Scientist: A phenylalanine stands out at this site, amid greasy helix residues and basic side chains. The target is bacterial small ribosomal subunit protein uS9: MNTISGRRKEATAVVRLTKGTGVVTVNKKSIDEYFGRDVAKMIVRQPLVLTKNAEAYDVDAKVQGGGSFGQAGAIRLAISKALLEENPELRAELKKAGYLTRDSRVKERKKVGLKKARKSPQFSKR
The starting binder is a nanobody, numbered sequentially rather than by an antibody scheme: QVQLVESGGGLVQAGGSLRLSCAASGSDIDNLIHGWYRQAPGKQRELVAAIFNINSIYYADSVKGRFTLSRDNAKNTVYLQMNSLKPEDTAVYYCNVIDDREYWGQGTQVTVSS

The two are predicted to dock like this:
Amino acid sequence: MNTISGRRKEATAVVRLTKGTGVVTVNKKSIDEYFGRDVAKMIVRQPLVLTKNAEAYDVDAKVQGGGSFGQAGAIRLAISKALLEENPELRAELKKAGYLTRDSRVKERKKVGLKKARKSPQFSKR
Amino acid sequence: QVQLVESGGGLVQAGGSLRLSCAASGSDIDNLIHGWYRQAPGKQRELVAAIFNINSIYYADSVKGRFTLSRDNAKNTVYLQMNSLKPEDTAVYYCNVIDDREYWGQGTQVTVSS
């Protein structure tokens, strides 16, 4: 499988998914050795759990920059993109969960005004 | 720099309810990871509930069905509704928010009497 990148704040990650049993390595360490906090490990696994692929792939991640939670977010984005490459049908699910956006602090999509791309545009602004 | 203020703790009889609040300042908490932890005397701090994004909420098995996490983005506040409280829920409850760094509140005491 191809190497897929993700980025979160100042952290960057590249991941490679291969068919496997759910082994996750980060910078040549197991995820448990690399991340000391449970939430960081949960972040990394979220897209795999959501799509019911937690034991279908092994993940090889390389990450640099930022702090631990930024790094976990970067890996999550990269895994989500890689899952999309494997199965494009996952896009709606991953997008709804917010795993395909670089910045998870983006405001709720329903609150963003509906612009012309979704309906007949024109002078409905203001 | 995110600052967190918990409120809503107190003394309640078993079977009762409390609503904990965690108000954030210094940053918008939309889509940040927000968690509630608790620490009973002599025990390690444990994760009770966490909201990872708009559609991903975790609950510890011991609180599923009784506790509900919710977020009010307009007030920059996260709530933990605690129903059907038991004496074993007695603990100091800590609010937590994760951006690139981890931020903690000072904690609020919840005491459930039998």
């Amino acid at each position: 499988m191809n190497t897929i990148s993700g980025r979160r704040k100042e952290a960057t990650a590249v991941v490679r998914l291969t068919k496997g049993t759910g082994v996750v390595t980060v910078n040549k360490k197991s995820i448990d050795e690399y991340f000391g906090r449970d939430v960081a490990k949960m972040i990394v696994r979220q897209p795999l759990v959501l799509t019911k692929n937690a034991e279908a792939y092994d993940v090889d991640a390389k990450v640099q920059g930022g702090g631990s939670f930024g790094q976990a977010g970067a890996i999550r984005l990269a895994i989500s993109k890689a899952l999309l490459e494997e199965n494009p049908e996952l896009r709606a699910e991953l997008k709804k969960a917010g795993y395909l956006t670089r910045d998870s602090r983006v405001k709720e999509r329903k609150k963003v005004g509906l612009k012309k791309a979704r309906k007949s545009p024109q002078f409905s602004k203001r | 720099q995110v600052q967190l203020v918990e409120s809503g703790g107190g003394l309640v009889q078993a079977g009762g309810s409390l609503r904990l609040s965690c108000a954030a300042s210094g940053s918008d908490i939309d889509n940040l990871i927000h968690g509630w932890y608790r620490q009973a005397p002599g025990k390690q701090r444990e994760l009770v509930a966490a909201i990872f994004n708009i559609n991903s909420i975790y609950y510890a098995d011991s609180v599923k069905g009784r506790f509900t996490l919710s977020r009010d983005n307009a007030k920059n506040t996260v709530y933990l509704q605690m129903n059907s409280l038991k004496p074993e829920d007695t603990a100091v409850y800590y609010c937590n928010v994760i951006d690139d760094r981890e931020y903690w509140g000072q904690g609020t005491q919840v005491t459930v009497s039998s």

Colleague: That is the target's Phe69. All structures and outcomes here are computed, not measured. The starting nanobody has no reliable pose, and each variant is built on the running best and compared with it.

Scientist: What does Ile98Leu do in the binder's CDR3?

Colleague: It is predicted to impair binding. Neither version docks convincingly, so contacts cannot say why.

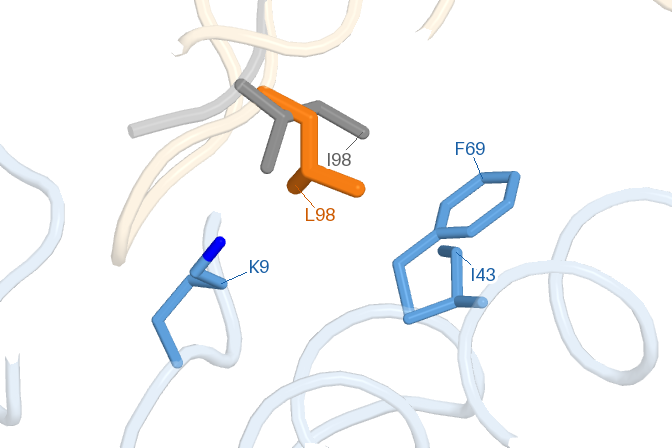
Ile98Leu near target Lys9, Ile43 and Phe69, with the old binder overlaid on the new pose, the old side chain gray, the new orange and target residues blue. Only one of the repeated predictions is pictured each time, with dashes for its possible hydrogen bonds; a bond that most other predictions lack is treated as absent in the text.

Scientist: And Asn55Tyr, in CDR2?

Colleague: This replacement is predicted to improve binding and becomes the running best. A defined pose appears, with Tyr55 against target Lys96 and Ala97. Its ring probably covers their nonpolar carbons better than a small amide can.

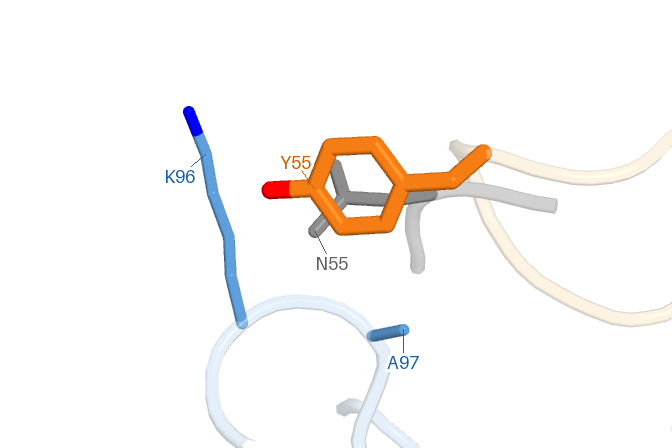
Asn55Tyr with target Lys96 and Ala97.

Scientist: What about Ile54Tyr + Ser56Pro + Ile98Val?

Colleague: Together they are predicted to impair binding severely. Ile54 rests on target Glu108, Ser56 grazes Gln46 and Tyr99, and Ile98 meets Val39 and Phe69. The variant has no dependable pose, and the causes are entangled.

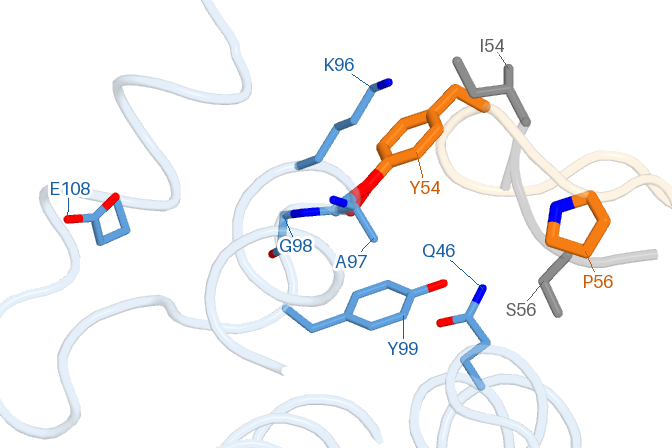
Ile54Tyr and Ser56Pro with target Gln46, Tyr99 and Glu108.

Scientist: Asp28Glu + Asp30Glu + Glu102Tyr?

Colleague: These are predicted to impair binding greatly, leaving the pose uncertain. Neither CDR1 aspartate has a steady contact, but Glu102 touches target Phe69 and forms a salt bridge with Arg37. Tyrosine cannot supply that charge, which may contribute.

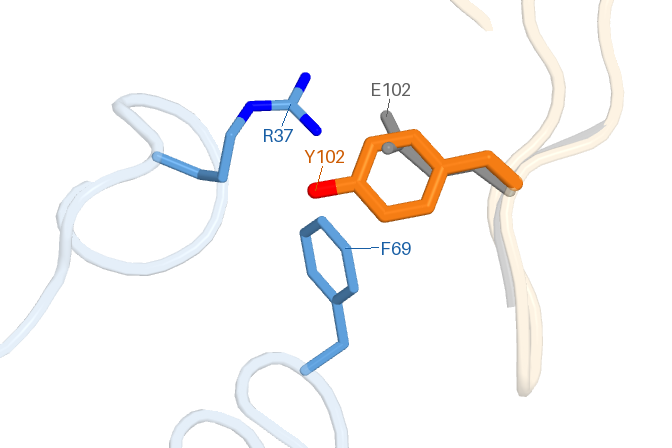
Glu102Tyr overlaid on the earlier pose, with target Arg37 and Phe69.

Scientist: Suppose it is just Ile54Tyr + Ile98Val?

Colleague: The pair is also predicted to impair binding heavily. The pose becomes unreliable even without proline. Valine offers target Val39 and Phe69 one carbon fewer, though its effect isn't separated from the tyrosine's.

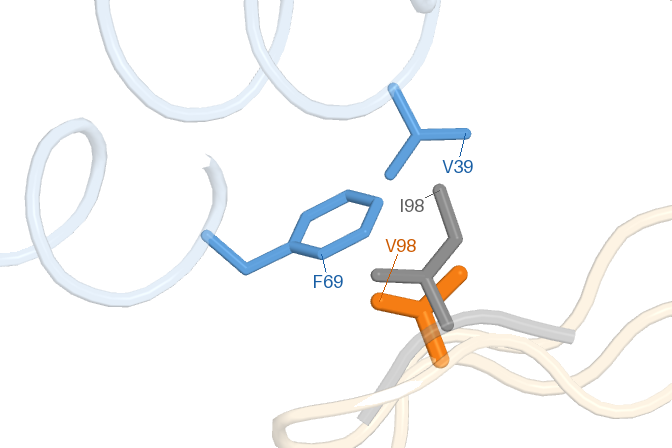
Ile98Val with target Val39 and Phe69.

Scientist: How does Ile98Arg + Asp99Trp + Glu102Met fare?

Colleague: It is predicted to impair binding sharply, with no trustworthy pose. Asp99 and Glu102 pair with target Arg8 and Arg37, respectively. Removing both acids while putting arginine on a greasy patch plausibly suits this basic surface poorly.

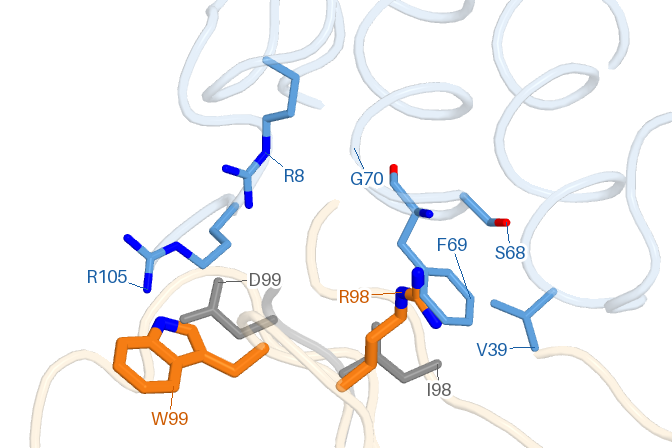
Asp99Trp and Ile98Arg overlaid on the earlier pose, with target Arg8, Val39 and Phe69.

Scientist: Ser56Pro by itself?

Colleague: That alone is predicted to impair binding drastically and unsettles the pose. Serine's light touch on target Gln46 and Tyr99 hardly explains it. Proline restricts the backbone and lacks an amide hydrogen, so it may distort CDR2.

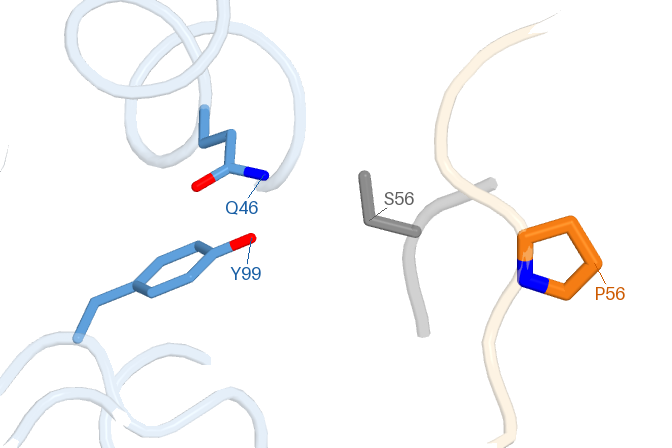
Ser56Pro overlaid on the earlier pose, with target Gln46 and Tyr99.

Scientist: Then Ile98Met + Asp100Lys + Glu102Met?

Colleague: The set is predicted to impair binding badly, and docking turns uncertain. Asp100 forms salt bridges with target Arg8 and Lys9, which would likely repel lysine. The acid facing Arg37 goes too, and methionine reshapes the contact with Val39 and Phe69.

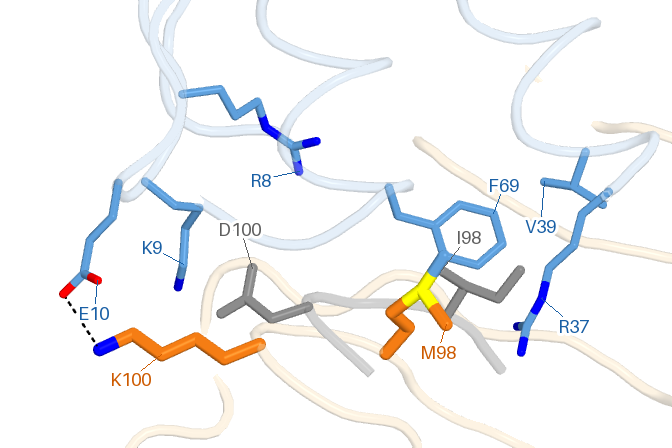
Ile98Met and Asp100Lys with target Arg8, Lys9, Val39 and Phe69.

Scientist: What comes of Asn31Val + Ile54Tyr?

Colleague: They are predicted to improve binding, and both carry forward. In a shifted pose, position 31 gives up target Arg105, Val106 and Lys107 and merely brushes Ser104, while position 54 moves from Glu108 to Ser104. Binder Asp30 gains a salt bridge and backbone hydrogen bond with Arg8, perhaps outweighing its approach to target Asp103 and lost contacts with Val39 and Ala97. Tyr54 is therefore acceptable in this setting.

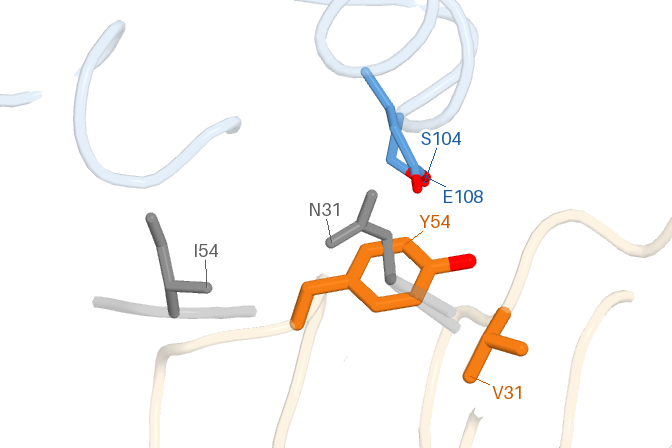
Asn31Val and Ile54Tyr with target Ser104 and Glu108, the old binder overlaid on the new pose.

Scientist: Tyr55Leu?

Colleague: Predicted binding is essentially unchanged, so tyrosine stays. Leucine keeps target Ala97 but loses Lys96, suggesting the ring is dispensable here.

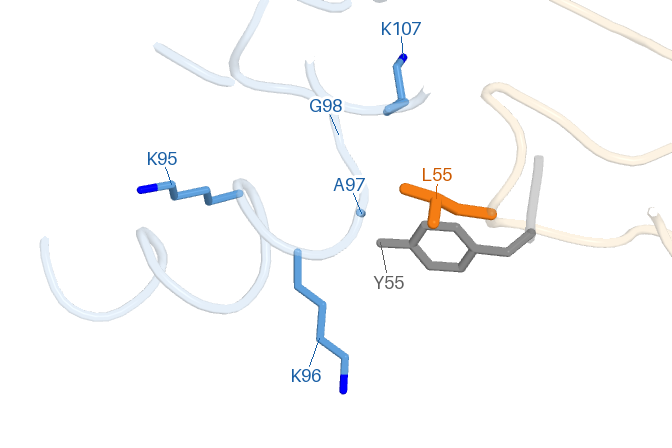
Tyr55Leu with target Lys96 and Ala97.

Scientist: And Leu32Pro + Tyr54Ile?

Colleague: This variant is predicted to impair binding markedly. CDR1's Leu32 nestles among target Arg8, Ile43 and Phe69, whereas proline makes no lasting contact. Ile54 only skims Glu108, and the shifted binder loses Asp30's hold on Arg8. Either replacement could contribute.

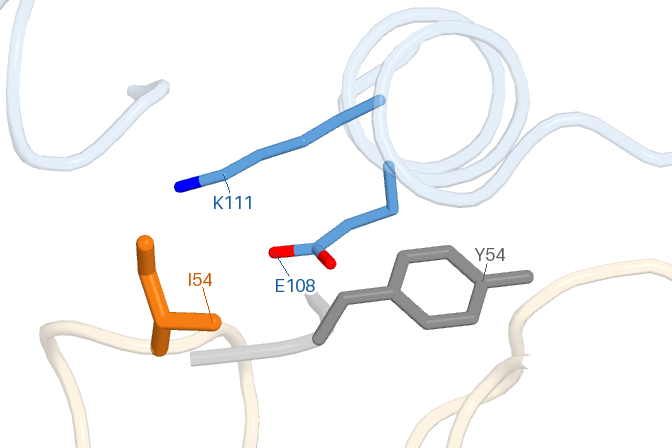
Tyr54Ile with target Glu108 and Lys111, the old binder overlaid on the new pose.

Scientist: What of Ile29Tyr + Leu32Tyr + Ile98Phe?

Colleague: They are predicted to impair binding severely, and no clear pose remains. Ile29 only grazes target Arg105, but Leu32 and Ile98 both meet Phe69, where larger rings may crowd each other.

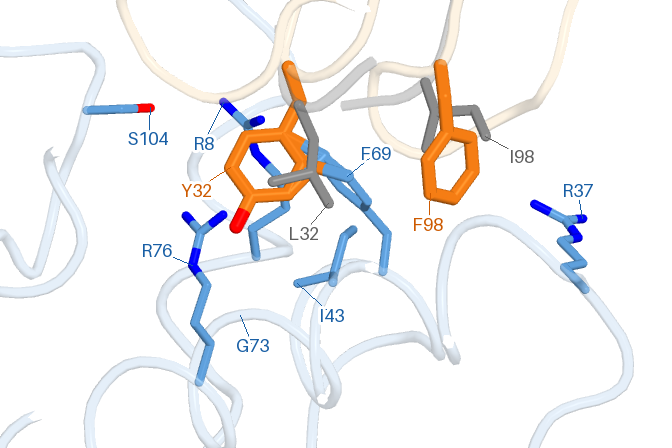
Leu32Tyr and Ile98Phe with target Arg8, Ile43 and Phe69.

Scientist: Phe52Asp, in CDR2?

Colleague: On its own it is predicted to impair binding greatly. Phe52 lies across target Met42, Ile43 and Gln46, and with aspartate the pose is unresolved. A small charged group probably cannot cover that largely nonpolar helix face, and is costly to bury.

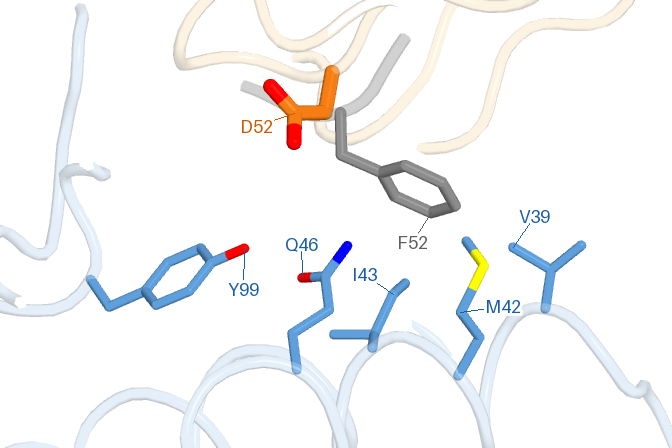
Phe52Asp with target Met42, Ile43 and Gln46.

Scientist: Asp30Asn + Tyr55His + Asp100Arg?

Colleague: The combination is predicted to impair binding steeply and yields no firm pose. Asn30 cannot keep the salt bridge to target Arg8, and arginine replaces an acid beside Lys9 that hydrogen-bonds to Gly70's backbone. Charge is a likely cause, though histidine's effect beside Lys96 and Ala97 is unknown.

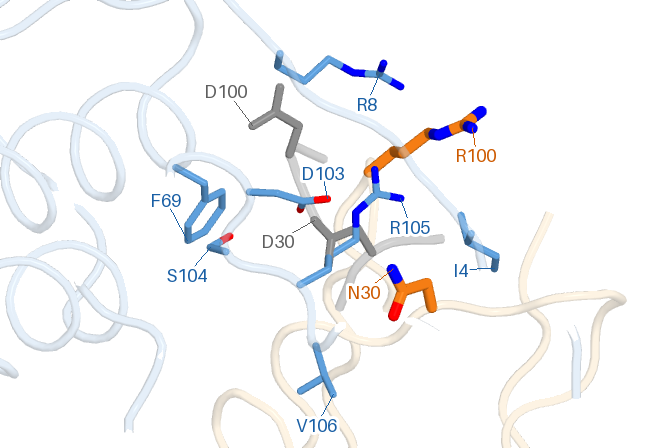
Asp30Asn and Asp100Arg with target Arg8, Phe69 and Ser104.

Scientist: How about Gly26Arg + Asp30Tyr + Tyr54Asp?

Colleague: These are predicted to impair binding. Position 26 stays clear of the target. Tyr30 leans on target Arg105 and Val106 without holding Arg8, while Asp54 hydrogen-bonds to target Tyr99. The pose shifts and binder Leu32 loses Arg8 and Phe69, which the new contacts apparently don't repay.

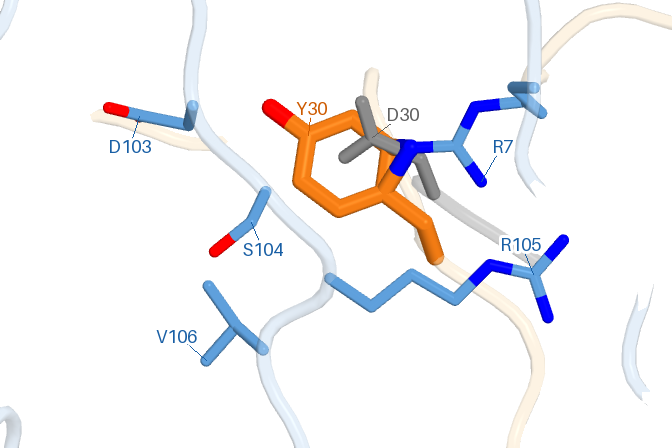
Asp30Tyr with target Arg105 and Val106, the old binder overlaid on the new pose.

Scientist: Ile33Ala + Asn53Gly + Tyr58His?

Colleague: Together they are predicted to improve binding substantially, making a new running best. Position 33 gives up target Val39 and Ile43, and position 53 trades its hydrogen bond to Arg76 for light contact with Arg76, Ala97 and Tyr99. His58 still meets Met42. Smaller side chains may let the binder reseat: Leu32 reaches Gly73, Phe52 regains Val39, Tyr54 bonds backbone to backbone with Ala97, and Asp30 leaves target Asp103. No single replacement can take the credit.

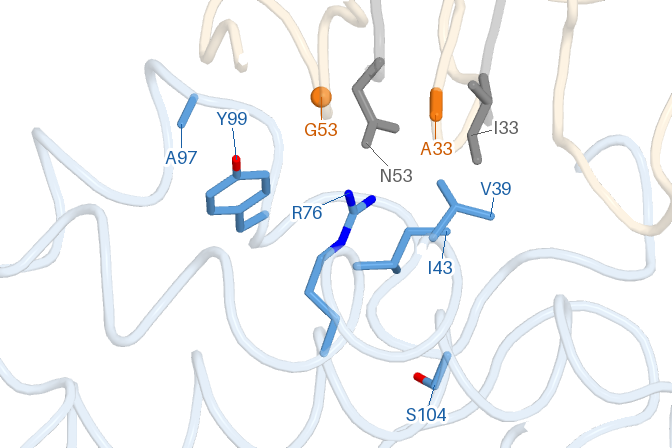
Asn53Gly and Ile33Ala with target Val39, Ile43, Arg76 and Ala97.

Scientist: Tyr55Gln?

Colleague: It is predicted to leave binding about level, so tyrosine remains. Glutamine still meets target Lys96 and Ala97. Since leucine is also tolerated, enough bulk or reach may matter more than aromaticity.

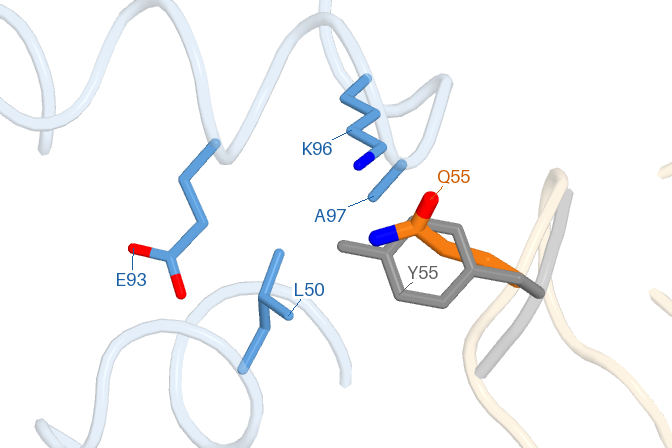
Tyr55Gln with target Lys96 and Ala97.

Scientist: Leu32Lys + Ile98Val?

Colleague: The pair is predicted to impair binding strongly. Val98 keeps target Val39 and Phe69 and adds Ile43. Lys32 keeps Ile43, Phe69 and Gly73 but loses Arg8, and binder Asp30 loses its backbone bond to that arginine. Positive charge in this greasy spot is a plausible cause, though every Val98 variant also fares poorly.

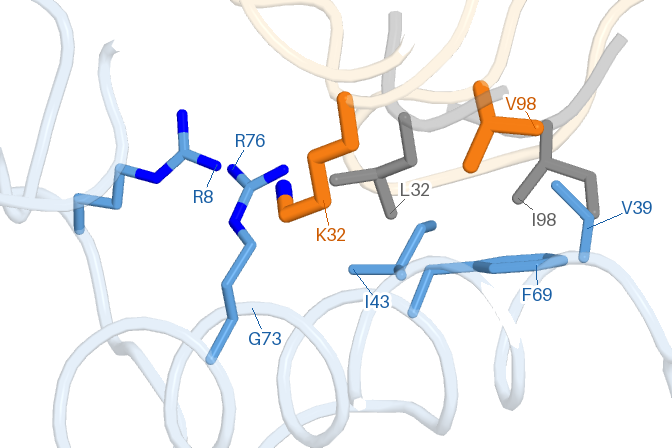
Leu32Lys and Ile98Val with target Arg8, Val39, Ile43 and Phe69.

Scientist: And Asp28Tyr + Phe52Trp + Gly53Asn?

Colleague: They are predicted to impair binding severely, with no credible pose. Asp28 has no steady contact. Tryptophan may overfill Phe52's place on target Val39, Met42, Ile43 and Gln46, and asparagine restores bulk near Arg76, but these effects aren't separable.

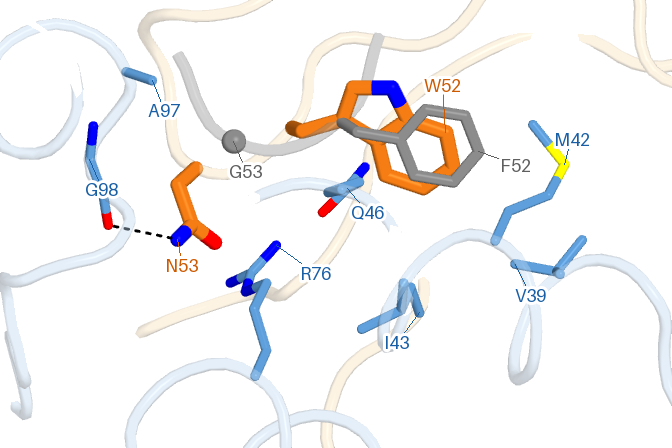
Phe52Trp and Gly53Asn with target Val39, Met42, Ile43 and Arg76.

Scientist: Which design comes out best overall?

Colleague: The one carrying Asn31Val + Ile33Ala + Asn53Gly + Ile54Tyr + Asn55Tyr + Tyr58His. It has a confidently modelled interface and is predicted to bind far better than the start: QVQLVESGGGLVQAGGSLRLSCAASGSDIDVLAHGWYRQAPGKQRELVAAIFGYYSIHYADSVKGRFTLSRDNAKNTVYLQMNSLKPEDTAVYYCNVIDDREYWGQGTQVTVSS

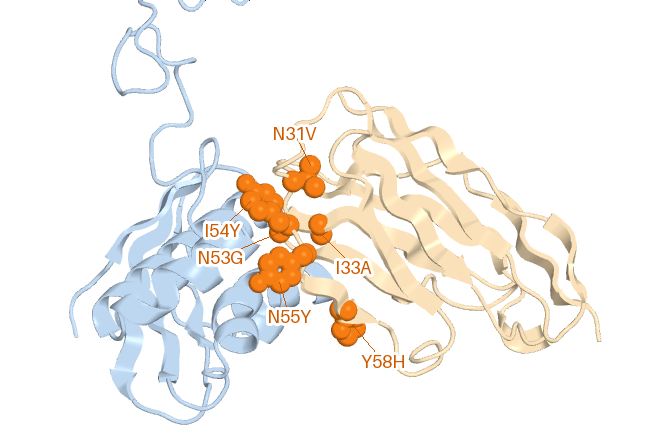
The final complex, target pale blue and binder pale orange, with side chains that differ from the start as orange spheres.

Scientist: So what does this target want?

Colleague: The predictions favor a greasy center bordered by acids. Binder Leu32 and Ile98 supply aliphatic side chains around target Phe69, while Phe52 covers the Val39 to Gln46 helix face, with Leu47 and His58 beside Met42. Binder Asp30 engages target Arg8 and Arg102, binder Asp99 pairs with Arg8, and Asp100 lies against Lys9. Binder Glu102 and Tyr37 hold target Arg37.

In CDR2, Tyr54 makes a backbone bond to target Ala97, Ser56 hydrogen-bonds to target Tyr99, and position 55 accepts tyrosine, leucine or glutamine. Small residues at 33 and 53 are favored as a set with His58. The predictions argue against proline at 56 and aspartate at 52 and, from combined replacements only, against stripping away the acids or putting positive charges or bigger rings in the center.